The surface covered by this binder combined a hydrophobic helical patch, a short stretch of strand and a scattering of charged side chains. It belonged to a bacterial extracellular solute-binding protein, and the binder was a 66-residue minibinder that met it with two helices. Nothing here was tested at the bench: both the structures and the binding outcomes were computed.

Target sequence: MRSIQSNHRSNRMSQRLIPLLIAAAAFATPAAAADDLLKKPWNDIIDQAKQEGEVVWYNWFLQPRFRELSKGFEEKYGIKVTIPDGTSDGNQNKFLAERDRAEGDIDVMSLGGDQLPKFDVTAYFLGPLDILPGYAKLRTKINGGDGKGYAVAFWGNQTGLAYDPTQIDAAKLPQSFDDLTKWIKENPQAFAFNDTRGGGAGNAFLQTVIRATVKPEDIEAANFQVAWDWFAANKANYGFTASNADSLTRLNGGEFQIVSAWEDHLAGLQQKGEIDKRMKFYIPKFGMPGGGNVVGIPANAKHKAAALLFVDWLTSAETQTLLSKEMGAAPVNSDATAVPGGVPAEQRANAVDWLPVKQADAVKAQFLEKVVMGQ

Starting binder: MLTEKEKQQQQFDKDLKIFEKAMENAKTPVDVRIALTFLRAVLTEAINFTLGDNGYGDDFVVITVK

Co-folded model of the target and the binder:
């Protein structure tokens, strides 16, 4: 039968059959329709996104600020952005619960970069995302996670050292770990880090000491005793605070000259007028952890074109510059403009990855046992 | 399966035991300051303070675990 069925060449090639049969009811699955979308010219994706008219972004952090930021996208494209209330765990549970539905409720999903290994990203998300015009400029590996082209970073969060430039000249800031160790001996109780329960700036400093003092094979094995010996030897020299905010408040009050901190937290407190705008932040040459958060588009998203356009806008150099300027985010787009008075772009090379979750959990547990409890 | 509140209570009880052990092992004023700072971190994370009134004119402070 030459014509229909097989479609000759056609069917296989070919399955090009034949438009008039019930076999035509075996049309493309949602996954095949998604593949067709990723082959369209970008202007066609923009047009389809406008017809879809909305995008639902499940993002668990800074929701009021991201709702306000998203108004720029809504104004530019006429597409409504909805950011439901939720937690990181609740949003991830919803994503997994609806994964096998033909259409889910989530169009864009935020995750910590460290959460990516929990998911089969090539099966669960729309991609590859290299259709995005800005893709070549974006980070796809962040916070120990690999997006594999199916998720991209949108938010960098960088730890480092906050300092008061009226108390210490930038040229005299410690840049090697030995310089920091010497500096705290010469300036006792003038440097501080916080307990890990009170936020990640403290965990960042614990990992910094580990990276500086412990051999790589011992890090892999979670054998951190050399780092605990450093903390024990320097108890009189470093300050210990209850939280990220406690450190920054006492820096602002003049008790400390240098504290471990998050870049975005310092910027946020300065924006609120709670920390003086004179306070500066640097990423020392010995390195401190930098991480961040990613977005992906669920493979069963209802508004796939709007989601693609939104992710491109969110990760654009202009939006990333705005996030850095107004919210203290570390940019994840290499074309983002350095913020005047912010962290110099060359210091971004000093960022190191957070330890994997297994080692990071061991760091926190051992610090409590060996340093806090003194065992 | 533990609720979120039950997980928080378990973590709080564990943290109090860490504080108690830190105080048992403390030998210097610096050790005590570290232990007390850890306790302050635990309390700041875990508790709320409210003023209560028992309806008979007595005031009291209610401390609740988040």
């Amino acid at each position: 039968m030459r014509s229909i069925q097989s479609n000759h060449r056609s069917n296989r090639m070919s399955q090009r059959l034949i438009p008039l049969l019930i076999a035509a009811a075996a049309f493309a699955t949602p996954a095949a329709a998604a593949d067709d979308l990723l082959k369209k010219p970008w202007n066609d994706i923009i047009d389809q996104a406008k017809q879809e008219g909305e995008v639902v972004w499940y993002n668990w952090f800074l929701q009021p600020r991201f709702r306000e930021l998203s108004k720029g996208f809504e104004e530019k494209y006429g597409i409504k952005v909805t950011i439901p209330d939720g937690t990181s765990d609740g949003n991830q549970n919803k994503f997994l619960a609806e994964r096998d539905r033909a259409e889910g409720d989530i169009d864009v999903m935020s995750l910590g970069g460290d959460q990516l290994p929990k998911f089969d990203v090539t099966a669960y998300f729309l991609g590859p995302l290299d259709i995005l015009p800005g893709y070549a400029k974006l980070r796809t590996k962040i916070n120990g996670g690999d997006g594999k082209g199916y998720a991209v970073a949108f938010w960098g969060n960088q730890t480092g050292l906050a300092y008061d430039p009226t108390q210490i000249d930038a040229a005299k800031l410690p840049q090697s770990f030995d310089d920091l160790t010497k500096w705290i001996k010469e300036n006792p109780q003038a440097f501080a880090f916080n307990d890990t329960r009170g936020g990640g700036a403290g965990n960042a400093f614990l990992q910094t000491v580990i990276r500086a003092t412990v051999k790589p094979e011992d890090i892999e094995a979670a054998n951190f005793q050399v780092a605990w010996d450093w903390f024990a030897a320097n108890k009189a020299n470093y300050g210990f605070t209850a939280s990220n905010a406690d450190s920054l408040t006492r820096l602002n009050g003049g008790e400390f000259q240098i504290v471990s901190a998050w870049e975005d937290h310092l910027a946020g407190l300065q924006q609120k007028g709670e920390i003086d705008k004179r306070m500066k932040f640097y990423i020392p040459k010995f390195g401190m952890p930098g991480g961040g958060n990613v977005v992906g588009i669920p493979a069963n998203a209802k508004h796939k074109a709007a989601a693609l356009l939104f992710v491109d806008w969110l990760t654009s150099a202009e939006t990333q510059t705005l996030l850095s300027k107004e919210m203290g985010a570390a940019p994840v787009n290499s074309d983002a403009t350095a913020v005047p008075g912010g962290v110099p772009a060359e210091q971004r090379a000093n960022a190191v990855d957070w330890l994997p979750v297994k080692q990071a959990d061991a760091v926190k547990a051992q610090f409590l046992e060996k340093v806090v409890m003194g065992q | 399966m533990l609720t979120e509140k039950e997980k928080q209570q378990q973590q709080f009880d564990k943290d109090l035991k860490i504080f108690e052990k830190a105080m048992e092992n403390a030998k210097t004023p610096v050790d005590v300051r570290i232990a007390l700072t850890f306790l302050r971190a635990v309390l700041t994370e875990a508790i709320n303070f409210t003023l209560g009134d028992n309806g008979y004119g007595d005031d009291f402070v209610v401390i609740t675990v988040k």

Each round changed the working design, meaning the best variant up to that point. Round 1 made the replacements A22->L and T37->N. In the binder's first helix, A22 had rested against target V372, while T37 in the second helix lay across target F240, T241 and A242. The result was a large predicted loss, and the start was kept. The variant could not be placed reliably on the target. Leucine may have been too bulky, or asparagine a poor substitute for threonine's branched, partly nonpolar shape.

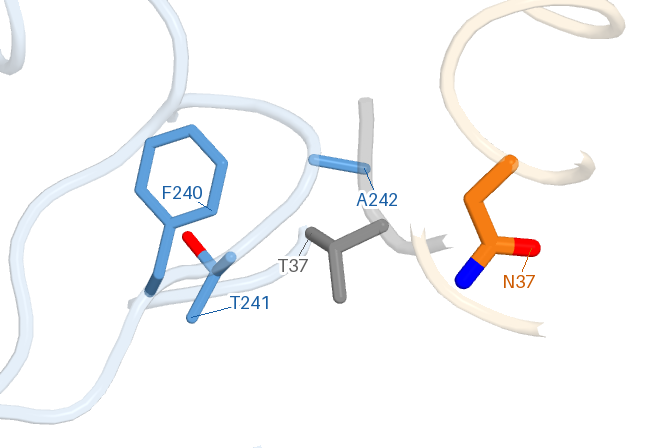
T37->N beside target F240, T241 and A242, with the old side chain gray, the new one orange and target residues blue. Dashes in these pictures mark polar contacts in a single prediction; the text follows the consensus of the predictions, so the two can differ.

Round 2 tried K21->L and V42->A. Binder K21 had leaned on target M373, and V42 had only grazed target R197. This too brought a large predicted loss, with no dependable binding arrangement. Leucine beside methionine looks reasonable, so the contacts offered little explanation.

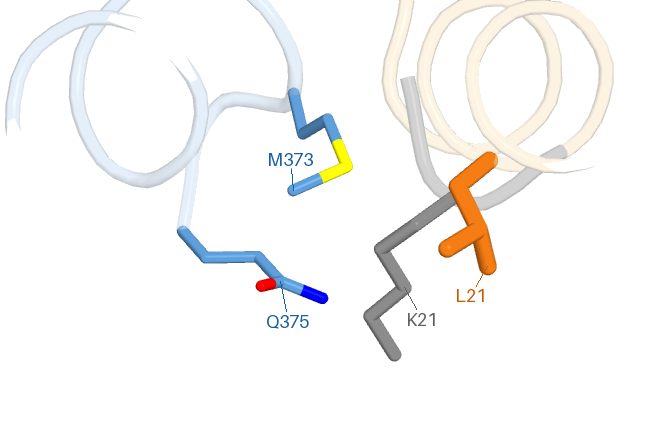
K21->L with target M373 and Q375.

In round 3, A41->S and E45->S altered the second helix, where A41 had nestled against target D195 and A242, and E45 had brushed target R197. A predicted loss followed, though a less severe one, and the binder's position was uncertain. A hydroxyl may have been unwelcome in alanine's snug site, and two serines could also have weakened the helix.

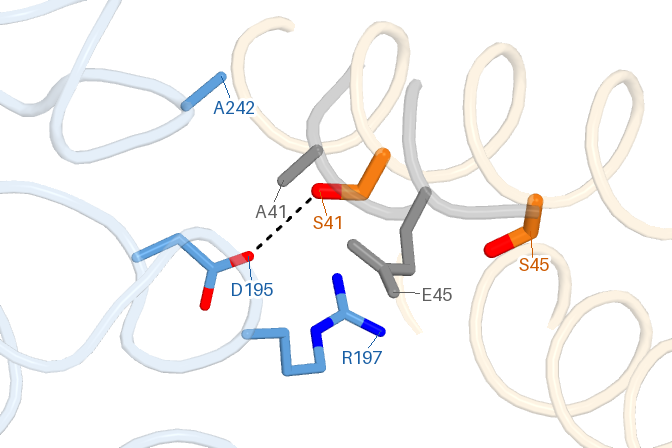
A41->S and E45->S near target D195, R197 and A242.

Round 4 paired A22->F, at the contact with target V372, with V30->Y, whose valine had lain against target K235. The predicted loss was large, leaving the start as the working design. No trustworthy complex emerged, but crowding by either aromatic ring was a plausible cause, consistent with the earlier leucine at position 22.

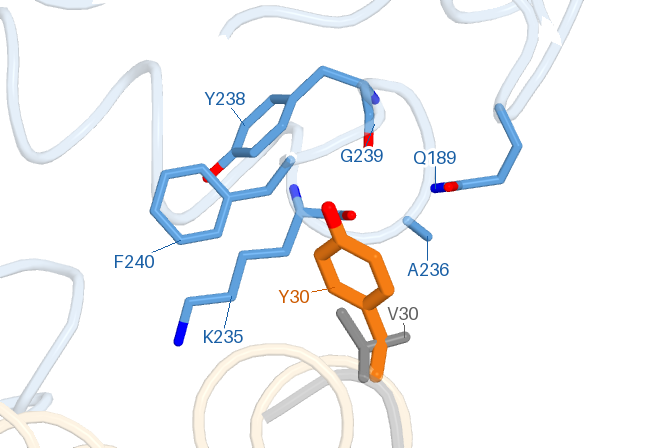
V30->Y among target residues including K235, Y238 and F240.

Round 5 introduced V32->R in the second helix and D53->Y in the loop beyond it. Neither original residue had made lasting contact with the target. The pair gave a large predicted gain and became part of the working design. The new side chains made no lasting contact either, but the binder shifted, and its A41 now also met target R197. Direct contacts did not explain the gain; one or both replacements may have acted through the binder's own conformation.

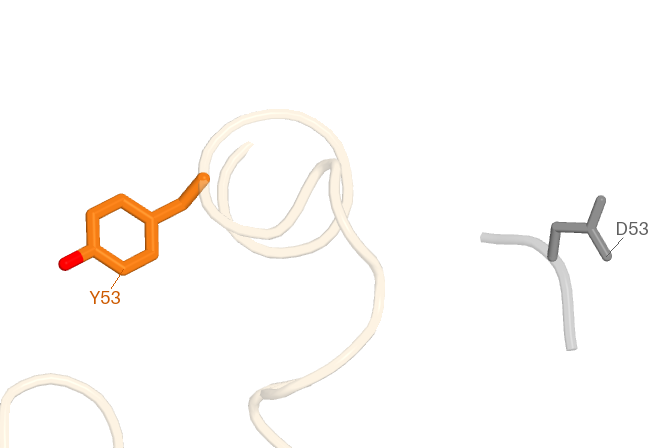
D53->Y, with no target residue near enough to be drawn.

With those two in place, round 6 made I34->A and F38->P. Binder I34 had pressed against target K235 and F240, and F38 against target L368 and V372. The variant suffered a large predicted loss and was dropped. It had no well-defined position on the target, probably because both replacements stripped away hydrophobic surface and proline also tends to break a helix.

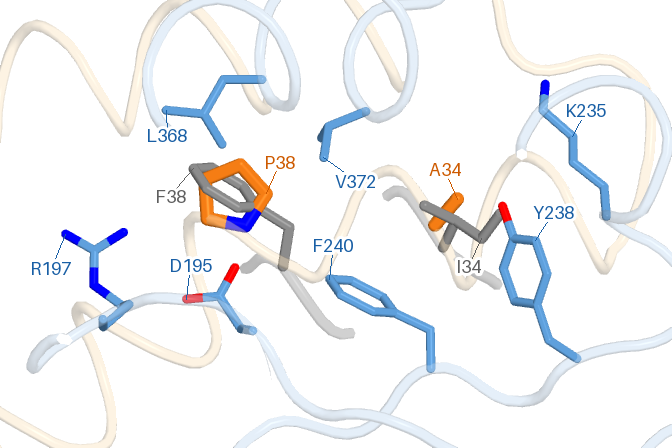
I34->A and F38->P with target residues including K235, F240, L368 and V372.

Round 7 combined R33->F with E45->K. Binder R33 had only skimmed target Q189, whereas E45 by now lay against target R197 and formed a salt bridge with it. A large predicted loss ruled the pair out, and the new contacts could not be trusted. Putting a positive charge opposite arginine was the obvious suspect, although the phenylalanine may have contributed.

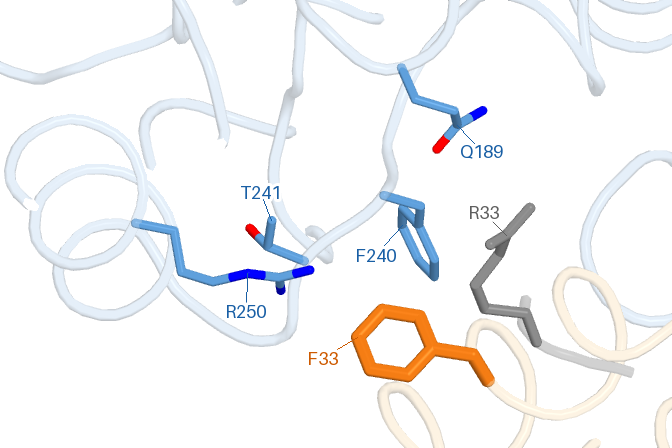
R33->F near target Q189, F240, T241 and R250.

The replacements in round 8 were D31->E and I34->V. Binder D31 had formed a salt bridge with target K235, and I34 had touched that same lysine and target F240. Conservative as they were, they produced a large predicted loss and were discarded. No reliable placement was found. Lengthening the acid by one carbon and shortening the hydrophobe by one may have spoiled a close fit around the lysine.

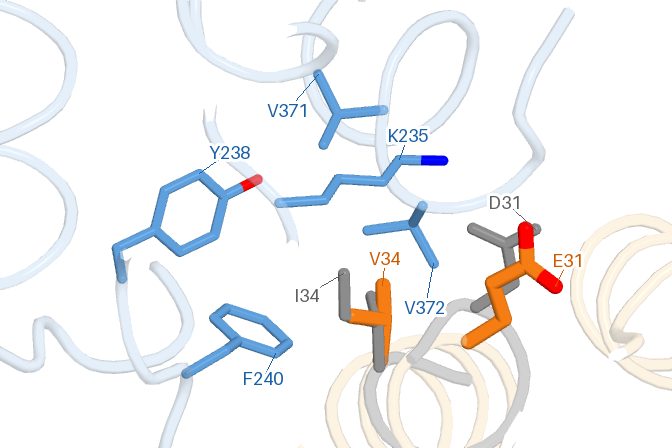
D31->E and I34->V with target residues including K235, F240 and V372.

Round 9 made R33->K and R40->A. Binder R33 had its glancing contact with target Q189. R40 had rested on target A242 and formed a salt bridge with target D246, but also sat near the positive charge of target R250. The outcome was a predicted gain, and both replacements were carried forward. A40 scarcely reached target A242, and K33 now lay near target R250. The binder shifted, bringing its V62 against target D246, while its T64 hydrogen-bonded to that aspartate and leaned on target R250. Removing the long arginine at position 40 may have made room for the binder's tail. Charge relief was a less complete explanation, since K33 brought its own positive charge near the same spot.

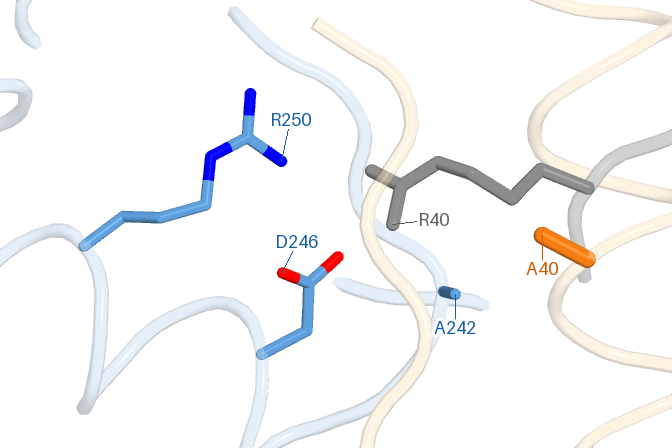
R40->A beside target A242, D246 and R250.

Round 10 tested T37->M and D59->W on this new working design. Binder T37 still lay across target F240, T241 and A242, while D59 in the loop had no consistent partner on the target. The pair was set aside after a large predicted loss. With no convincing complex to inspect, either an oversized methionine or a loop disturbed by tryptophan could have been responsible.

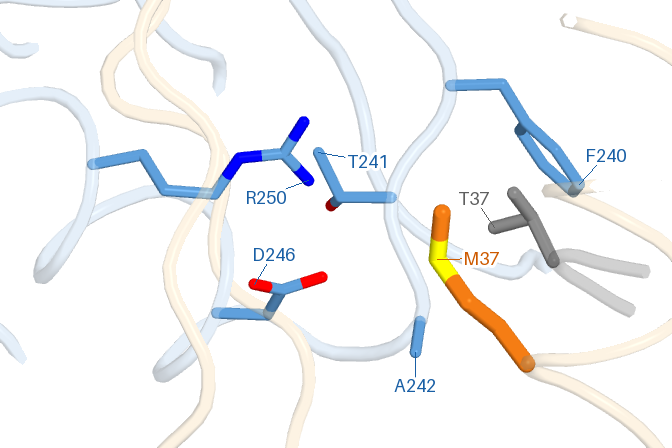
T37->M with target F240, T241, A242, D246 and R250.

In round 11, T37->M changed the same strand contact, this time alongside V42->Q, whose valine had lightly touched target R197. Again the predicted loss was large, the placement was unresolved and the working design stayed. Two losses sharing one replacement suggested that methionine fitted poorly against the strand, though it was never tried alone.

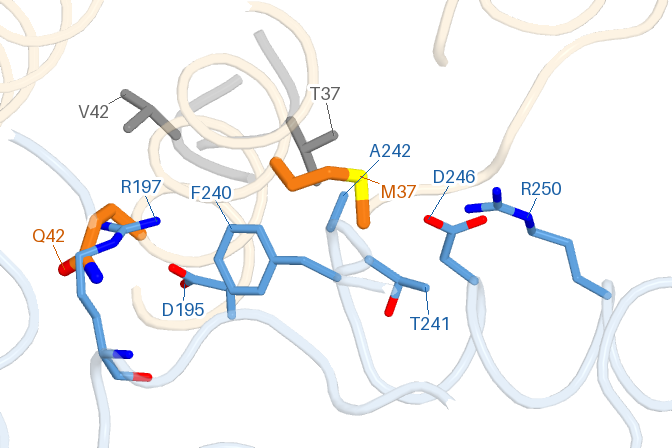
T37->M and V42->Q with target residues including R197, F240, T241 and A242.

Round 12 brought A41->L and K66->R. Binder A41 had sat against target D195 and A242, and the terminal K66 had made a salt bridge with target E255. These were rejected on a large predicted loss, with no clear binding arrangement. Because arginine preserved the charge, leucine crowding an alanine-sized space seemed the likelier cause.

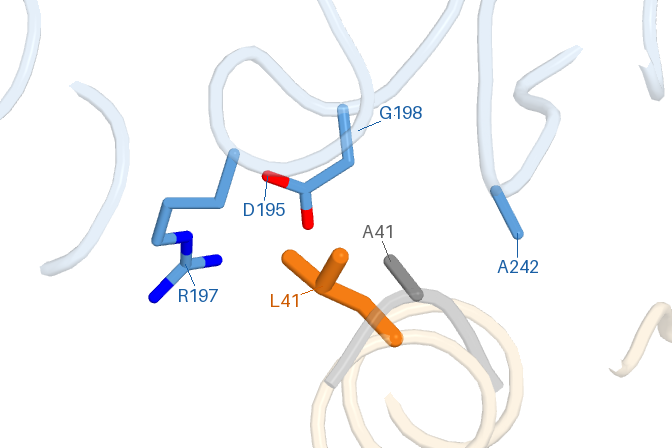
A41->L near target D195, R197, G198 and A242.

Round 13 made I34->E and F60->Q. Binder I34 had contacted target K235 and F240, and F60 in the loop had just reached target A245. This gave a predicted loss, and neither replacement was kept. E34 formed a salt bridge with target K235, hydrogen-bonded to target Y238 and still touched target F240, while Q60 brushed target A245 and H265. The new polar bonds may not have repaid the cost of partly burying a charge, though losing the loop's phenylalanine could also have mattered.

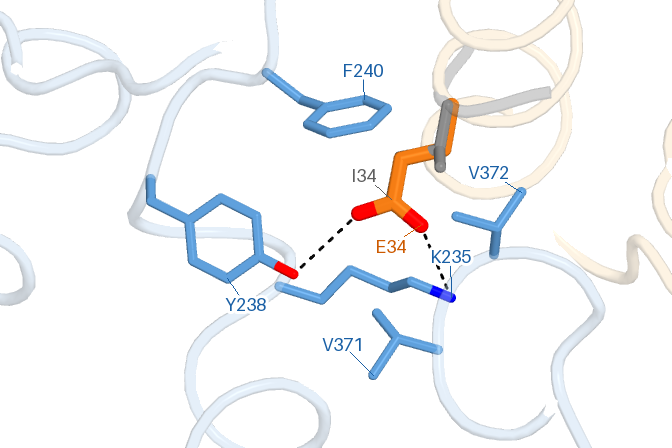
I34->E with target residues including K235, Y238 and F240.

The best design overall was therefore the one from round 9, carrying V32->R, R33->K, R40->A and D53->Y. It showed a large predicted gain over the start, and its interface was modelled with confidence.

Its sequence: MLTEKEKQQQQFDKDLKIFEKAMENAKTPVDRKIALTFLAAVLTEAINFTLGYNGYGDDFVVITVK

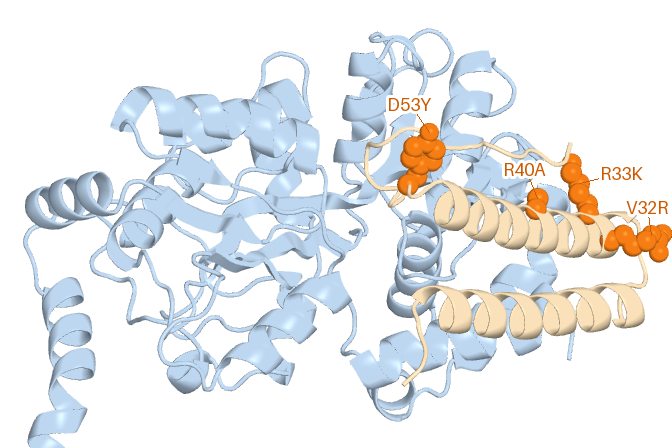
The whole final complex, with the target pale blue, the binder pale orange and side chains that differ from the start as orange spheres.

For this target, the predictions favored a closely fitted helical face. Binder I18, A22 and F38 covered the hydrophobic patch of target L368, V372 and M373, and a full-sized isoleucine at binder position 34 met target F240. Compact side chains were preferred at binder positions 22, 37 and 41. Binder acids D15 and E45 paired with target R197, D31 with target K235, and the basic K66 with target E255. Alanine at binder position 40, together with K33, went with a tail that reached target D246 and R250, and binder R32 and Y53 were favored as a pair despite lacking lasting target contacts.

The predictions argued against adding bulk at the compact positions, shrinking or charging position 34, putting proline in the second helix and placing a positive charge opposite target R197. Since replacements always came in pairs, each single-position preference remained an inference.